The target was the ribonuclease P protein component from an Acholeplasmataceae bacterium.

Target sequence: MNRKYCLKKSKEIEKLIKARRSVGDHYYTVYYEFKEDALPQVAVSVSKKIKTAVAKNYEKRVIREILRPVLSLLAGTKVLVVAKQAAREIRFAEKKERLLKLIKRINKEKK

Starting nanobody (numbered sequentially, like the target): QVQLAESGGGLVQAGGSLRLSCAASGRTFSLSAMGWFRQAPGKERDFVAGIILGDGATYYADSVKGRFTITRDNYKNTLYLQMDSLKPEDTAVYYCKGIDPFNQETDFGSVWGQGTLVTVSS

Modelled complex:
């Protein structure tokens, strides 16, 4: 179905995880790398523990909706955001609060 | 899927001006940021200018600040680079880049155009 895309994405995700710093809490892990150009790069994934396509797609969509209005916070940054199983147990407002706090921690390290 | 096409390159004398265009087609509503990069012969591809589409924030490489202006026409789905006070060191192939986090076919949702050549003669 999308095996070609899955393989390509998996290799890029593995590189970021192995070579990069991370921040996280009980709900999210964000792997990141600073880059020379100002354009943000954002990948979104979910924990292997999240099993159903409906749950996976929902959690990915939520992360995208949280990050889209604040992409300027990620200027010059390449990130992979991973939702953990526990993220499914909290409301959107708390997901937003938790994820933005992690992004702001990354942003403080830029300078 | 998003496709990018650059145009407006050419030969110009030092001190002159050019305006590059990057037309975006396909699922353009999913683009989150766009930018211009350039690659001179024998060199790596360098960042020139970028724009975050959500809030319109713009960014420039130090070498082009004050001379280049990035803008976007949301209606036409076209990114522009106005290049003024051109110098011979601005000679390069200029590439348009778009970030589409929903594009599963590219790394981190990014897409490139095929480039347009700018030559600045002294």
């Amino acid at each position: 179905m999308n095996r070609k895309y899955c393989l390509k994405k998996s290799k890029e995700i593995e590189k970021l995880i192995k070579a990069r710093r991370s921040v996280g809490d009980h709900y999210y892990t964000v792997y990141y790398e600073f880059k020379e150009d100002a354009l943000p790069q954002v990948a979104v994934s979910v924990s292997k523990k999240i099993k159903t396509a409906v749950a996976k797609n929902y959690e990915k969509r939520v992360i995208r909706e949280i990050l889209r209005p604040v992409l300027s916070l990620l200027a010059g940054t390449k990130v992979l955001v991973v939702a953990k199983q526990a993220a499914r147990e909290i409301r959107f407002a708390e997901k937003k609060e938790r994820l933005l706090k992690l992004i702001k921690r990354i942003n403080k390290e830029k300078k | 899927q998003v496709q990018l096409a650059e145009s407006g390159g050419g030969l110009v004398q030092a001190g002159g001006s050019l305006r590059l265009s990057c037309a975006a087609s396909g699922r353009t509503f999913s683009l989150s940021a766009m930018g211009w990069f350039r690659q001179a012969p024998g060199k790596e591809r360098d960042f020139v200018a970028g724009i975050i589409l959500g809030d319109g924030a713009t960014y420039y490489a130090d070498s082009v600040k004050g001379r280049f202006t990035i803008t976007r026409d949301n209606y036409k789905n076209t990114l522009y680079l106005q290049m003024d006070s051109l110098k011979p060191e601005d000679t390069a192939v200029y590439y348009c880049k778009g970030i589409d986090p929903f594009n599963q076919e590219t790394d981190f949702g990014s897409v490139w155009g095929q480039g347009t050549l700018v030559t600045v003669s002294s």

All structures and binding outcomes here are computed predictions, with no experimental measurements behind them.

## Mutant 1

G35->D + F108->Y altered a CDR1 glycine that grazed target L39 and a CDR3 phenylalanine lying against target E12, L16, Q41, V42, A43 and K78. Swapping these in gave a much weaker predicted binder. No reliable complex emerged, so neither mutation could be singled out, and the starting sequence remained the parent.

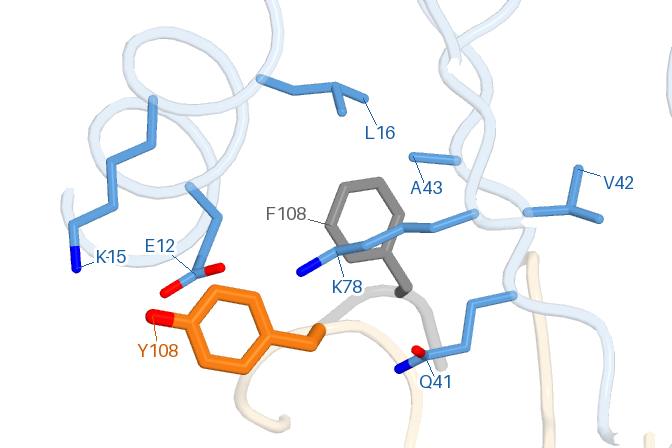
F108->Y overlaid on the parent pose near target E12, L16 and V42, with the old side chain gray, the new one orange and target residues blue. Dashes in these pictures mark polar contacts in a single prediction; the text counts only contacts that most of the models share.

## Mutant 2

In Y59->E + F102->Y + E105->D + F108->D, Y59 (CDR2) had touched target A38 and A75, F102 (CDR3) had met R64 and R68, and F108 had covered the patch around V42. E105 had no stable partner. The predicted outcome was far worse. The binding mode was unresolved, plausibly because acids replaced rings on partly nonpolar surfaces.

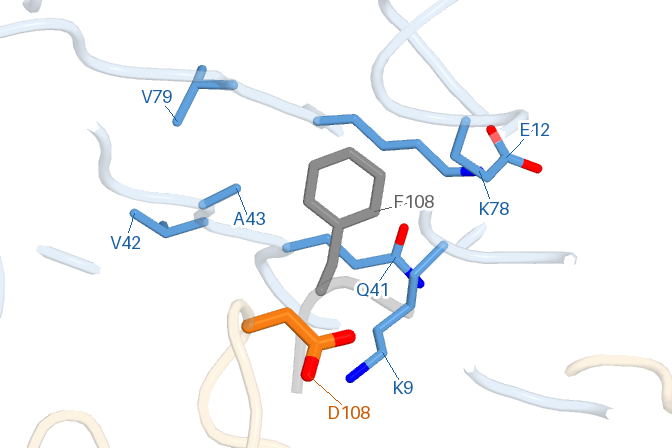
F108->D near target E12, Q41, V42 and K78.

## Mutant 3

I52->F + F108->Y enlarged a CDR2 residue that had touched only target P40 and added a hydroxyl to the ring beside E12. The change increased predicted affinity, and this became the parent sequence. F52 reached target L71, S72 and A75 as well as P40, probably filling the space between loop and helix. Y108 made fewer packing contacts but hydrogen-bonded to target E12. Its tolerance here suggested that G35->D had been the liability in mutant 1.

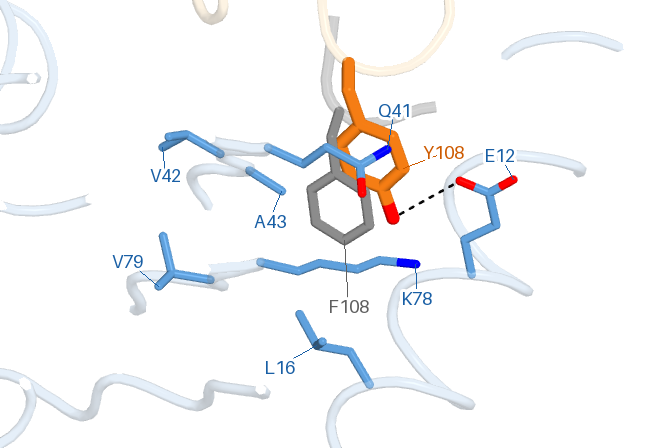
F108->Y near target E12, Q41 and V42.

## Mutant 4

I99->P + P101->S + F102->W + E105->N reworked CDR3. I99 had rested on target L39 and P40, P101 on V42 and L71, and F102 on V42, R64, L67 and R68, while E105 had no lasting contact. Owing to these mutations, the modelled complex weakened sharply. It had no dependable geometry; moving a proline may have reshaped the loop.

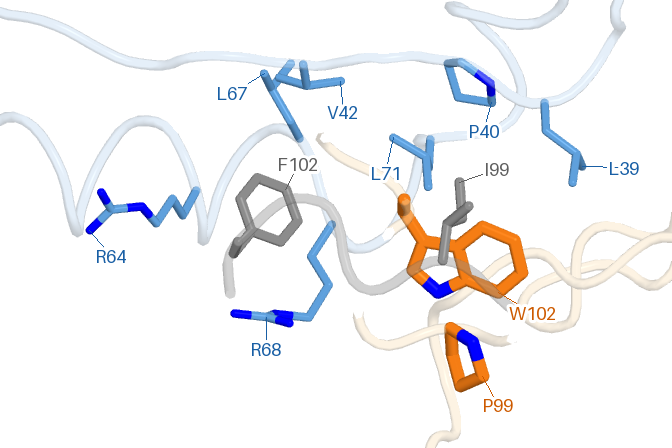
F102->W and I99->P overlaid on the parent pose near target L39, P40, R64 and R68.

## Mutant 5

P101->L + Q104->E replaced the proline touching target V42 and L71 and a CDR3 glutamine that brushed Y5, K9 and R64. With both swapped in, the nanobody was a stronger predicted binder and became the parent sequence. L101 contacted target V42, R64, L67, R68 and L71, with a backbone hydrogen bond to R64. E104 formed a salt bridge with that arginine, although binder I99 left target L39 and P40. Added packing, charge pairing or both could explain the gain.

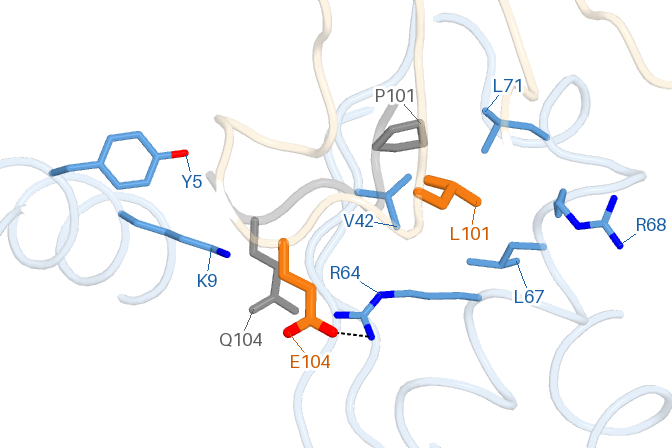
P101->L and Q104->E near target V42, R64, L67 and L71.

## Mutant 6

F52->I + L101->P + F102->W + Y108->F combined reversions with a larger ring at 102. F52 had bridged target P40 and L71, L101 had spanned V42 and the R64–L71 helix, F102 had touched R64, E65 and R68, and Y108 had hydrogen-bonded to E12. In a word, the prediction was worse. I52 kept only target P40, P101 made glancing contact, W102 missed E65, and F108 packed broadly without the hydrogen bond. These losses probably added up, and the parent was retained.

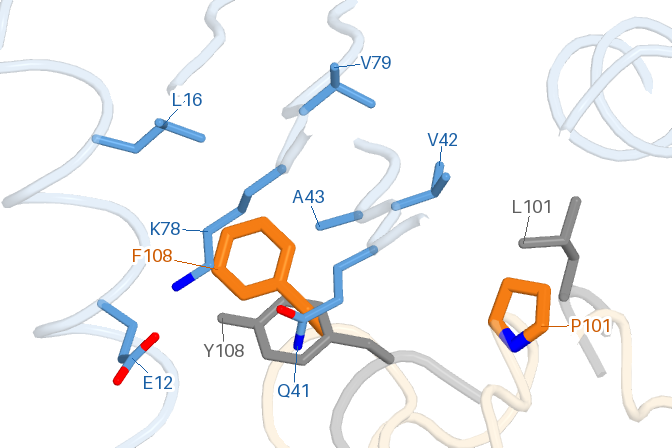
Y108->F and L101->P, with target E12, L16, V42 and K78.

## Mutant 7

L101->T + T106->L exchanged the leucine against the target's R64–L71 helix and a CDR3 threonine that skimmed target Y5. The change greatly decreased predicted affinity. The binder shifted, with T101 touching only target R68 and L106 resting on Y5. A polar, beta-branched residue at 101 may have suited neither the nonpolar surface nor the loop's shape.

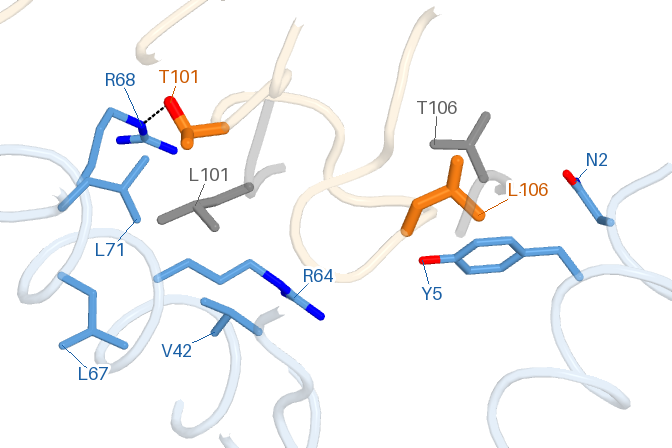
L101->T and T106->L near target Y5, R64 and R68.

## Mutant 8

T106->W + D107->M enlarged neighboring CDR3 residues that had only brushed target Y5. With these mutations, the computed complex weakened greatly. W106 found no stable partner, while M107 lay against target E12 and binder Y108 lost its hydrogen bond to that glutamate. The added bulk may have disturbed the loop, although the contacts did not fully explain so large a drop.

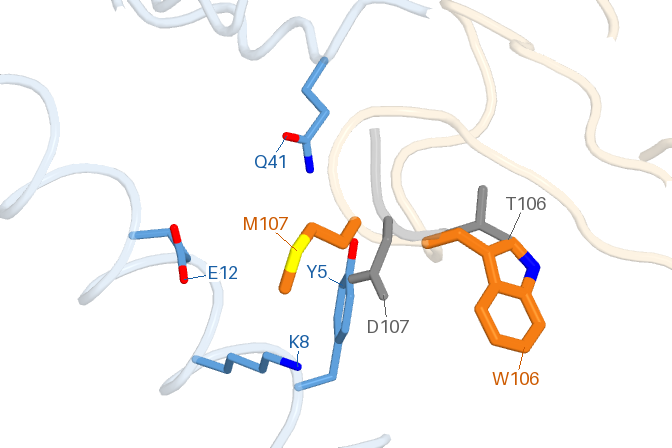
T106->W and D107->M near target Y5, K8 and E12.

## Mutant 9

F29->V + F52->L removed a CDR1 ring that grazed target R68 and the CDR2 ring touching P40, L71, S72 and A75. The swap left a far weaker predicted binder. V29 had no persistent contact, and L52 kept only target P40 and S72. Binder D55 and Y108 also lost their hydrogen bonds to target S72 and E12. Leucine seemed too small to replace the ring, though F29->V may have contributed.

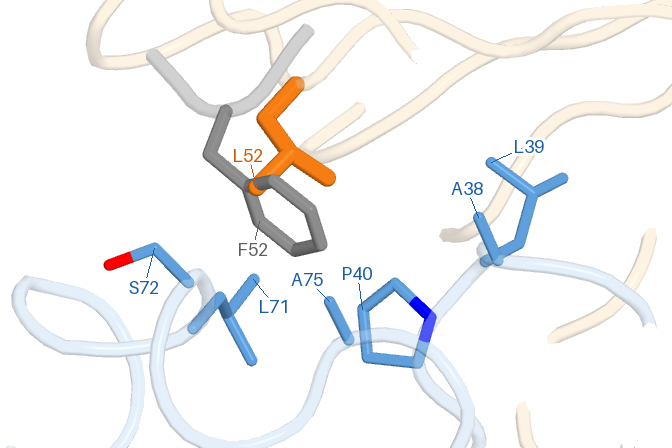
F52->L near target P40, L71, S72 and A75.

## Mutant 10

In S32->F + L101->P + F102->Y + T106->N, S32 (CDR1) had touched target R68 and L71 and hydrogen-bonded to the R68 backbone. L101 and F102 had lain along the same helix, and T106 had skimmed target Y5. The predicted verdict was better, making this the parent sequence.

F32 covered target R64, L67, R68 and L71, apparently taking over surface vacated by L101, which may explain why proline now sufficed. P101 kept target V42 and the backbone hydrogen bond to R64. Y102 hydrogen-bonded to target E65, while N106 had no regular partner. Binder F29 gained a backbone hydrogen bond to target R68, and Y108 lost its bond to E12. No mutation could be credited alone.

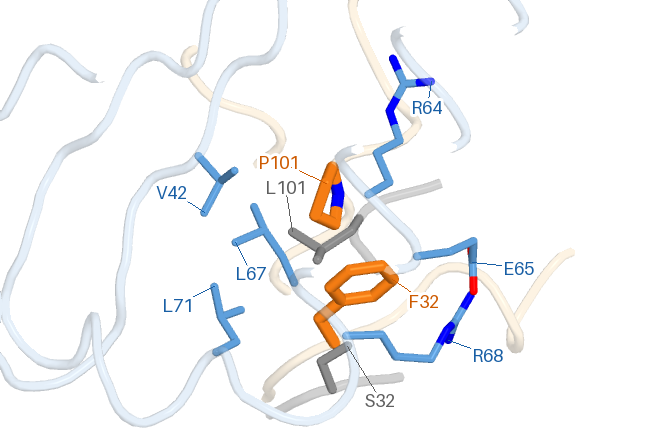
L101->P and S32->F near target V42, R64, L67, R68 and L71.

## Mutant 11

D107->T + G109->N altered the residues flanking binder Y108, which had lightly touched target E12 and Q41 (D107) and V42 (G109). The change sharply lowered predicted affinity. The binder could not be placed reliably. Such light contacts did not explain this, but the loop may have needed glycine's flexibility.

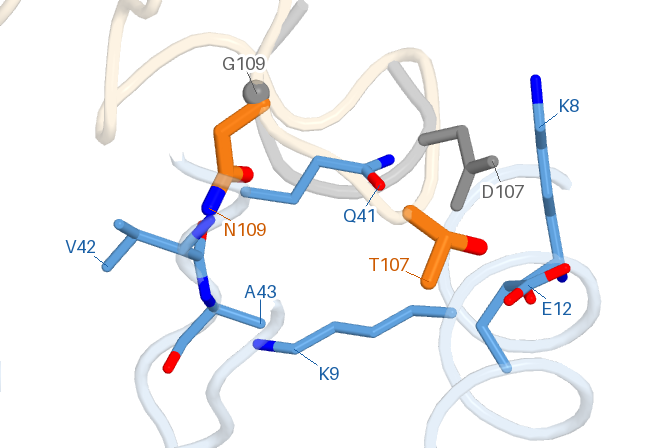
D107->T and G109->N overlaid on the parent pose near target E12, Q41 and V42.

## Mutant 12

F32->S + F52->I + Y102->W + E104->Q replaced both rings touching target L71, the tyrosine bonded to E65, and the glutamate that now formed salt bridges with K60 and R64. As a result, the modelled complex weakened greatly. The binder moved: S32 only grazed target L71, I52 kept just P40, and Q104 had no stable partner. W102 spread over target V42, R64, L67, R68 and L71, but this apparently could not offset the lost rings and polar pairings.

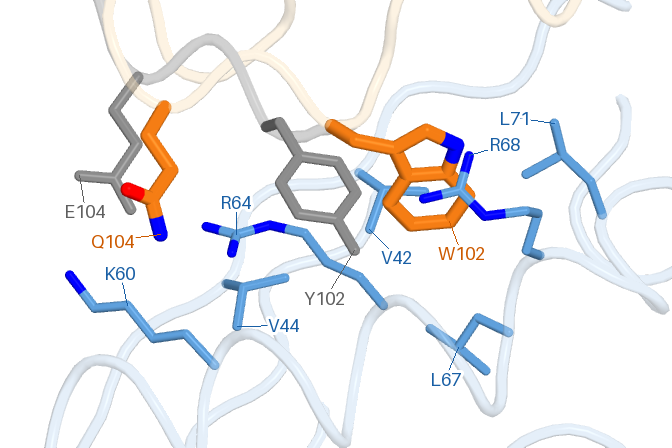
Y102->W and E104->Q near target K60, R64, L67 and R68.

## Mutant 13

E104->W + Y108->D replaced the acid paired with target K60 and R64 and the ring contacting E12, L16, Q41, V42, A43, K78 and V79. Swapping these in produced a much weaker predicted binder. No trustworthy arrangement was found. Losing the salt bridges, or putting an acid beside target E12, could each have been responsible.

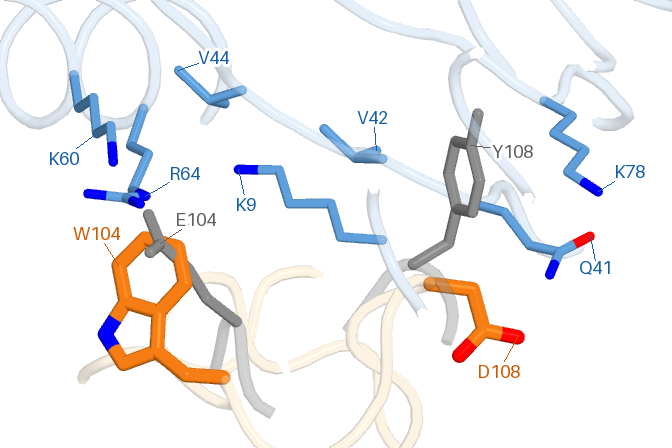
Y108->D and E104->W overlaid on the parent pose near target V42, K60, R64 and K78.

## Mutant 14

In F32->Y + D55->S + P101->G + Y108->D, F32 had covered the target's R64–L71 helix and D55 (CDR2) had hydrogen-bonded to S72. P101 had touched target V42 and R64, and Y108 the patch around Q41–A43. The prediction was far worse. The docking was uncertain; glycine may have loosened CDR3, but the shared Y108->D prevented a separate judgment of the other mutations.

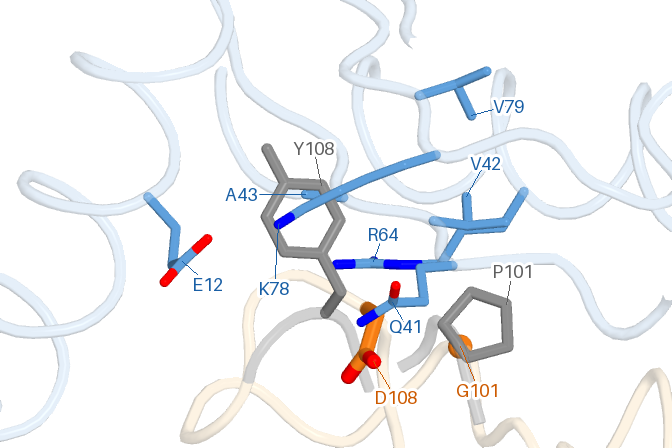
Y108->D and P101->G overlaid on the parent pose near target E12, V42 and R64.

## Mutant 15

M34->D + Y108->D put acids in place of a CDR1 methionine that skimmed target L39 and the tyrosine between E12 and the target's strands. The change greatly reduced predicted affinity. As with every mutant carrying D108, no convincing complex formed, though that mutation was never tested alone. This methionine usually points into the nanobody core, so D34 may also have disturbed the fold.

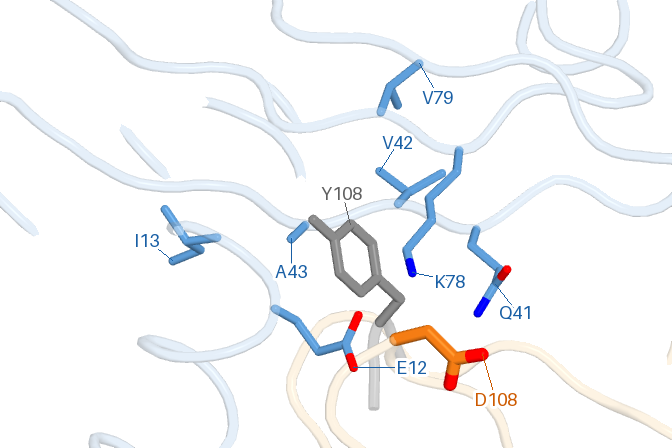
Y108->D overlaid on the parent pose near target E12, V42, A43 and K78.

## Mutant 16

F32->R + G54->P replaced the ring lying on target R64, L67, R68 and L71 and a CDR2 glycine that brushed R68 and P69. Owing to the pair, the computed complex weakened severely. Its geometry was undetermined. Arginine may have been repelled by the target's arginines, and proline may have strained the CDR2 turn.

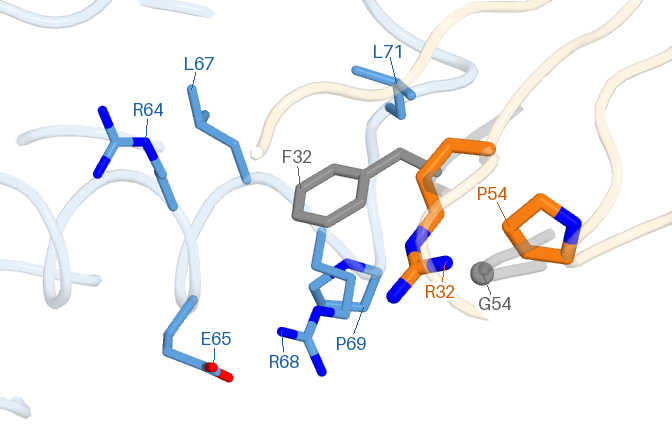
F32->R and G54->P near target R64, R68, P69 and L71.

## Mutant 17

F52->L + D107->Y replaced the ring touching target P40, L71, S72 and A75 and an aspartate that grazed E12 and Q41. The swap gave a much weaker predicted binder. Y107 reached target I13 and A43, but L52 again lost L71 and A75, and binder K97 and I99 left target L39 and P40. The resemblance to mutant 9 pointed to F52->L, without clearing D107->Y.

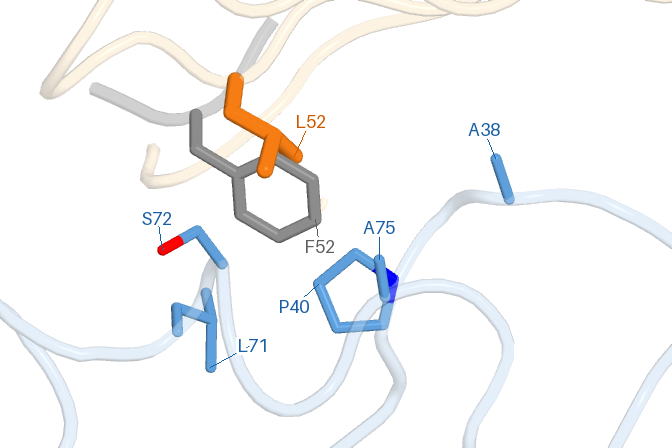
F52->L near target P40, L71, S72 and A75.

## What the predictions favored

Mutant 10 was the best design, with a confidently modelled interface and far better predicted binding than the start. It carried S32->F + I52->F + F102->Y + Q104->E + T106->N + F108->Y.

Final sequence: QVQLAESGGGLVQAGGSLRLSCAASGRTFSLFAMGWFRQAPGKERDFVAGIFLGDGATYYADSVKGRFTITRDNYKNTLYLQMDSLKPEDTAVYYCKGIDPYNEENDYGSVWGQGTLVTVSS

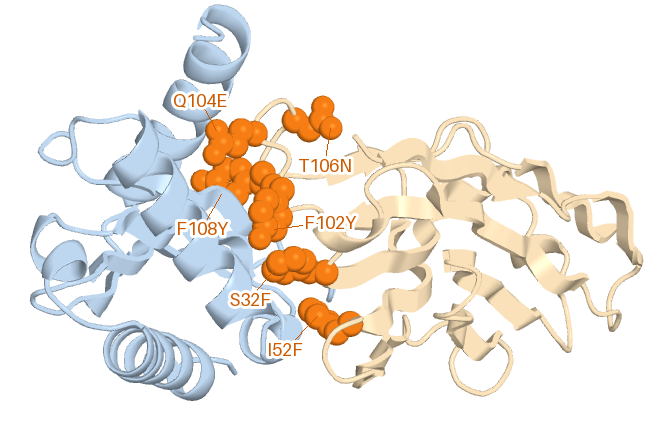
The final complex, with the target pale blue, the binder pale orange and side chains that differ from the start as orange spheres.

The predictions favored aromatic rings at binder position 32, against the target's R64–L71 helix; at 52, spanning P40, L71, S72 and A75; and at 108, between E12 and the neighboring strands. Position 101 suited a nonpolar residue, either leucine or, alongside F32, proline. Polar partners complemented this packing: binder E104 with target K60 and R64, Y102 with E65, and D55 with S72. Binder F37, F47, Y59 and I99 covered the target's D37–P40 loop.

The predictions disfavored acids at binder positions 34, 35 and 108, aliphatic residues at 52, arginine at 32, tryptophan at 102, and serine, threonine or glycine at 101. Mutants that replaced D107, G54 or G109 also fared poorly despite those residues' light contacts. Because mutations always came in combination, these preferences remained inferences, best supported where they recurred, as for keeping rings at 52 and 108.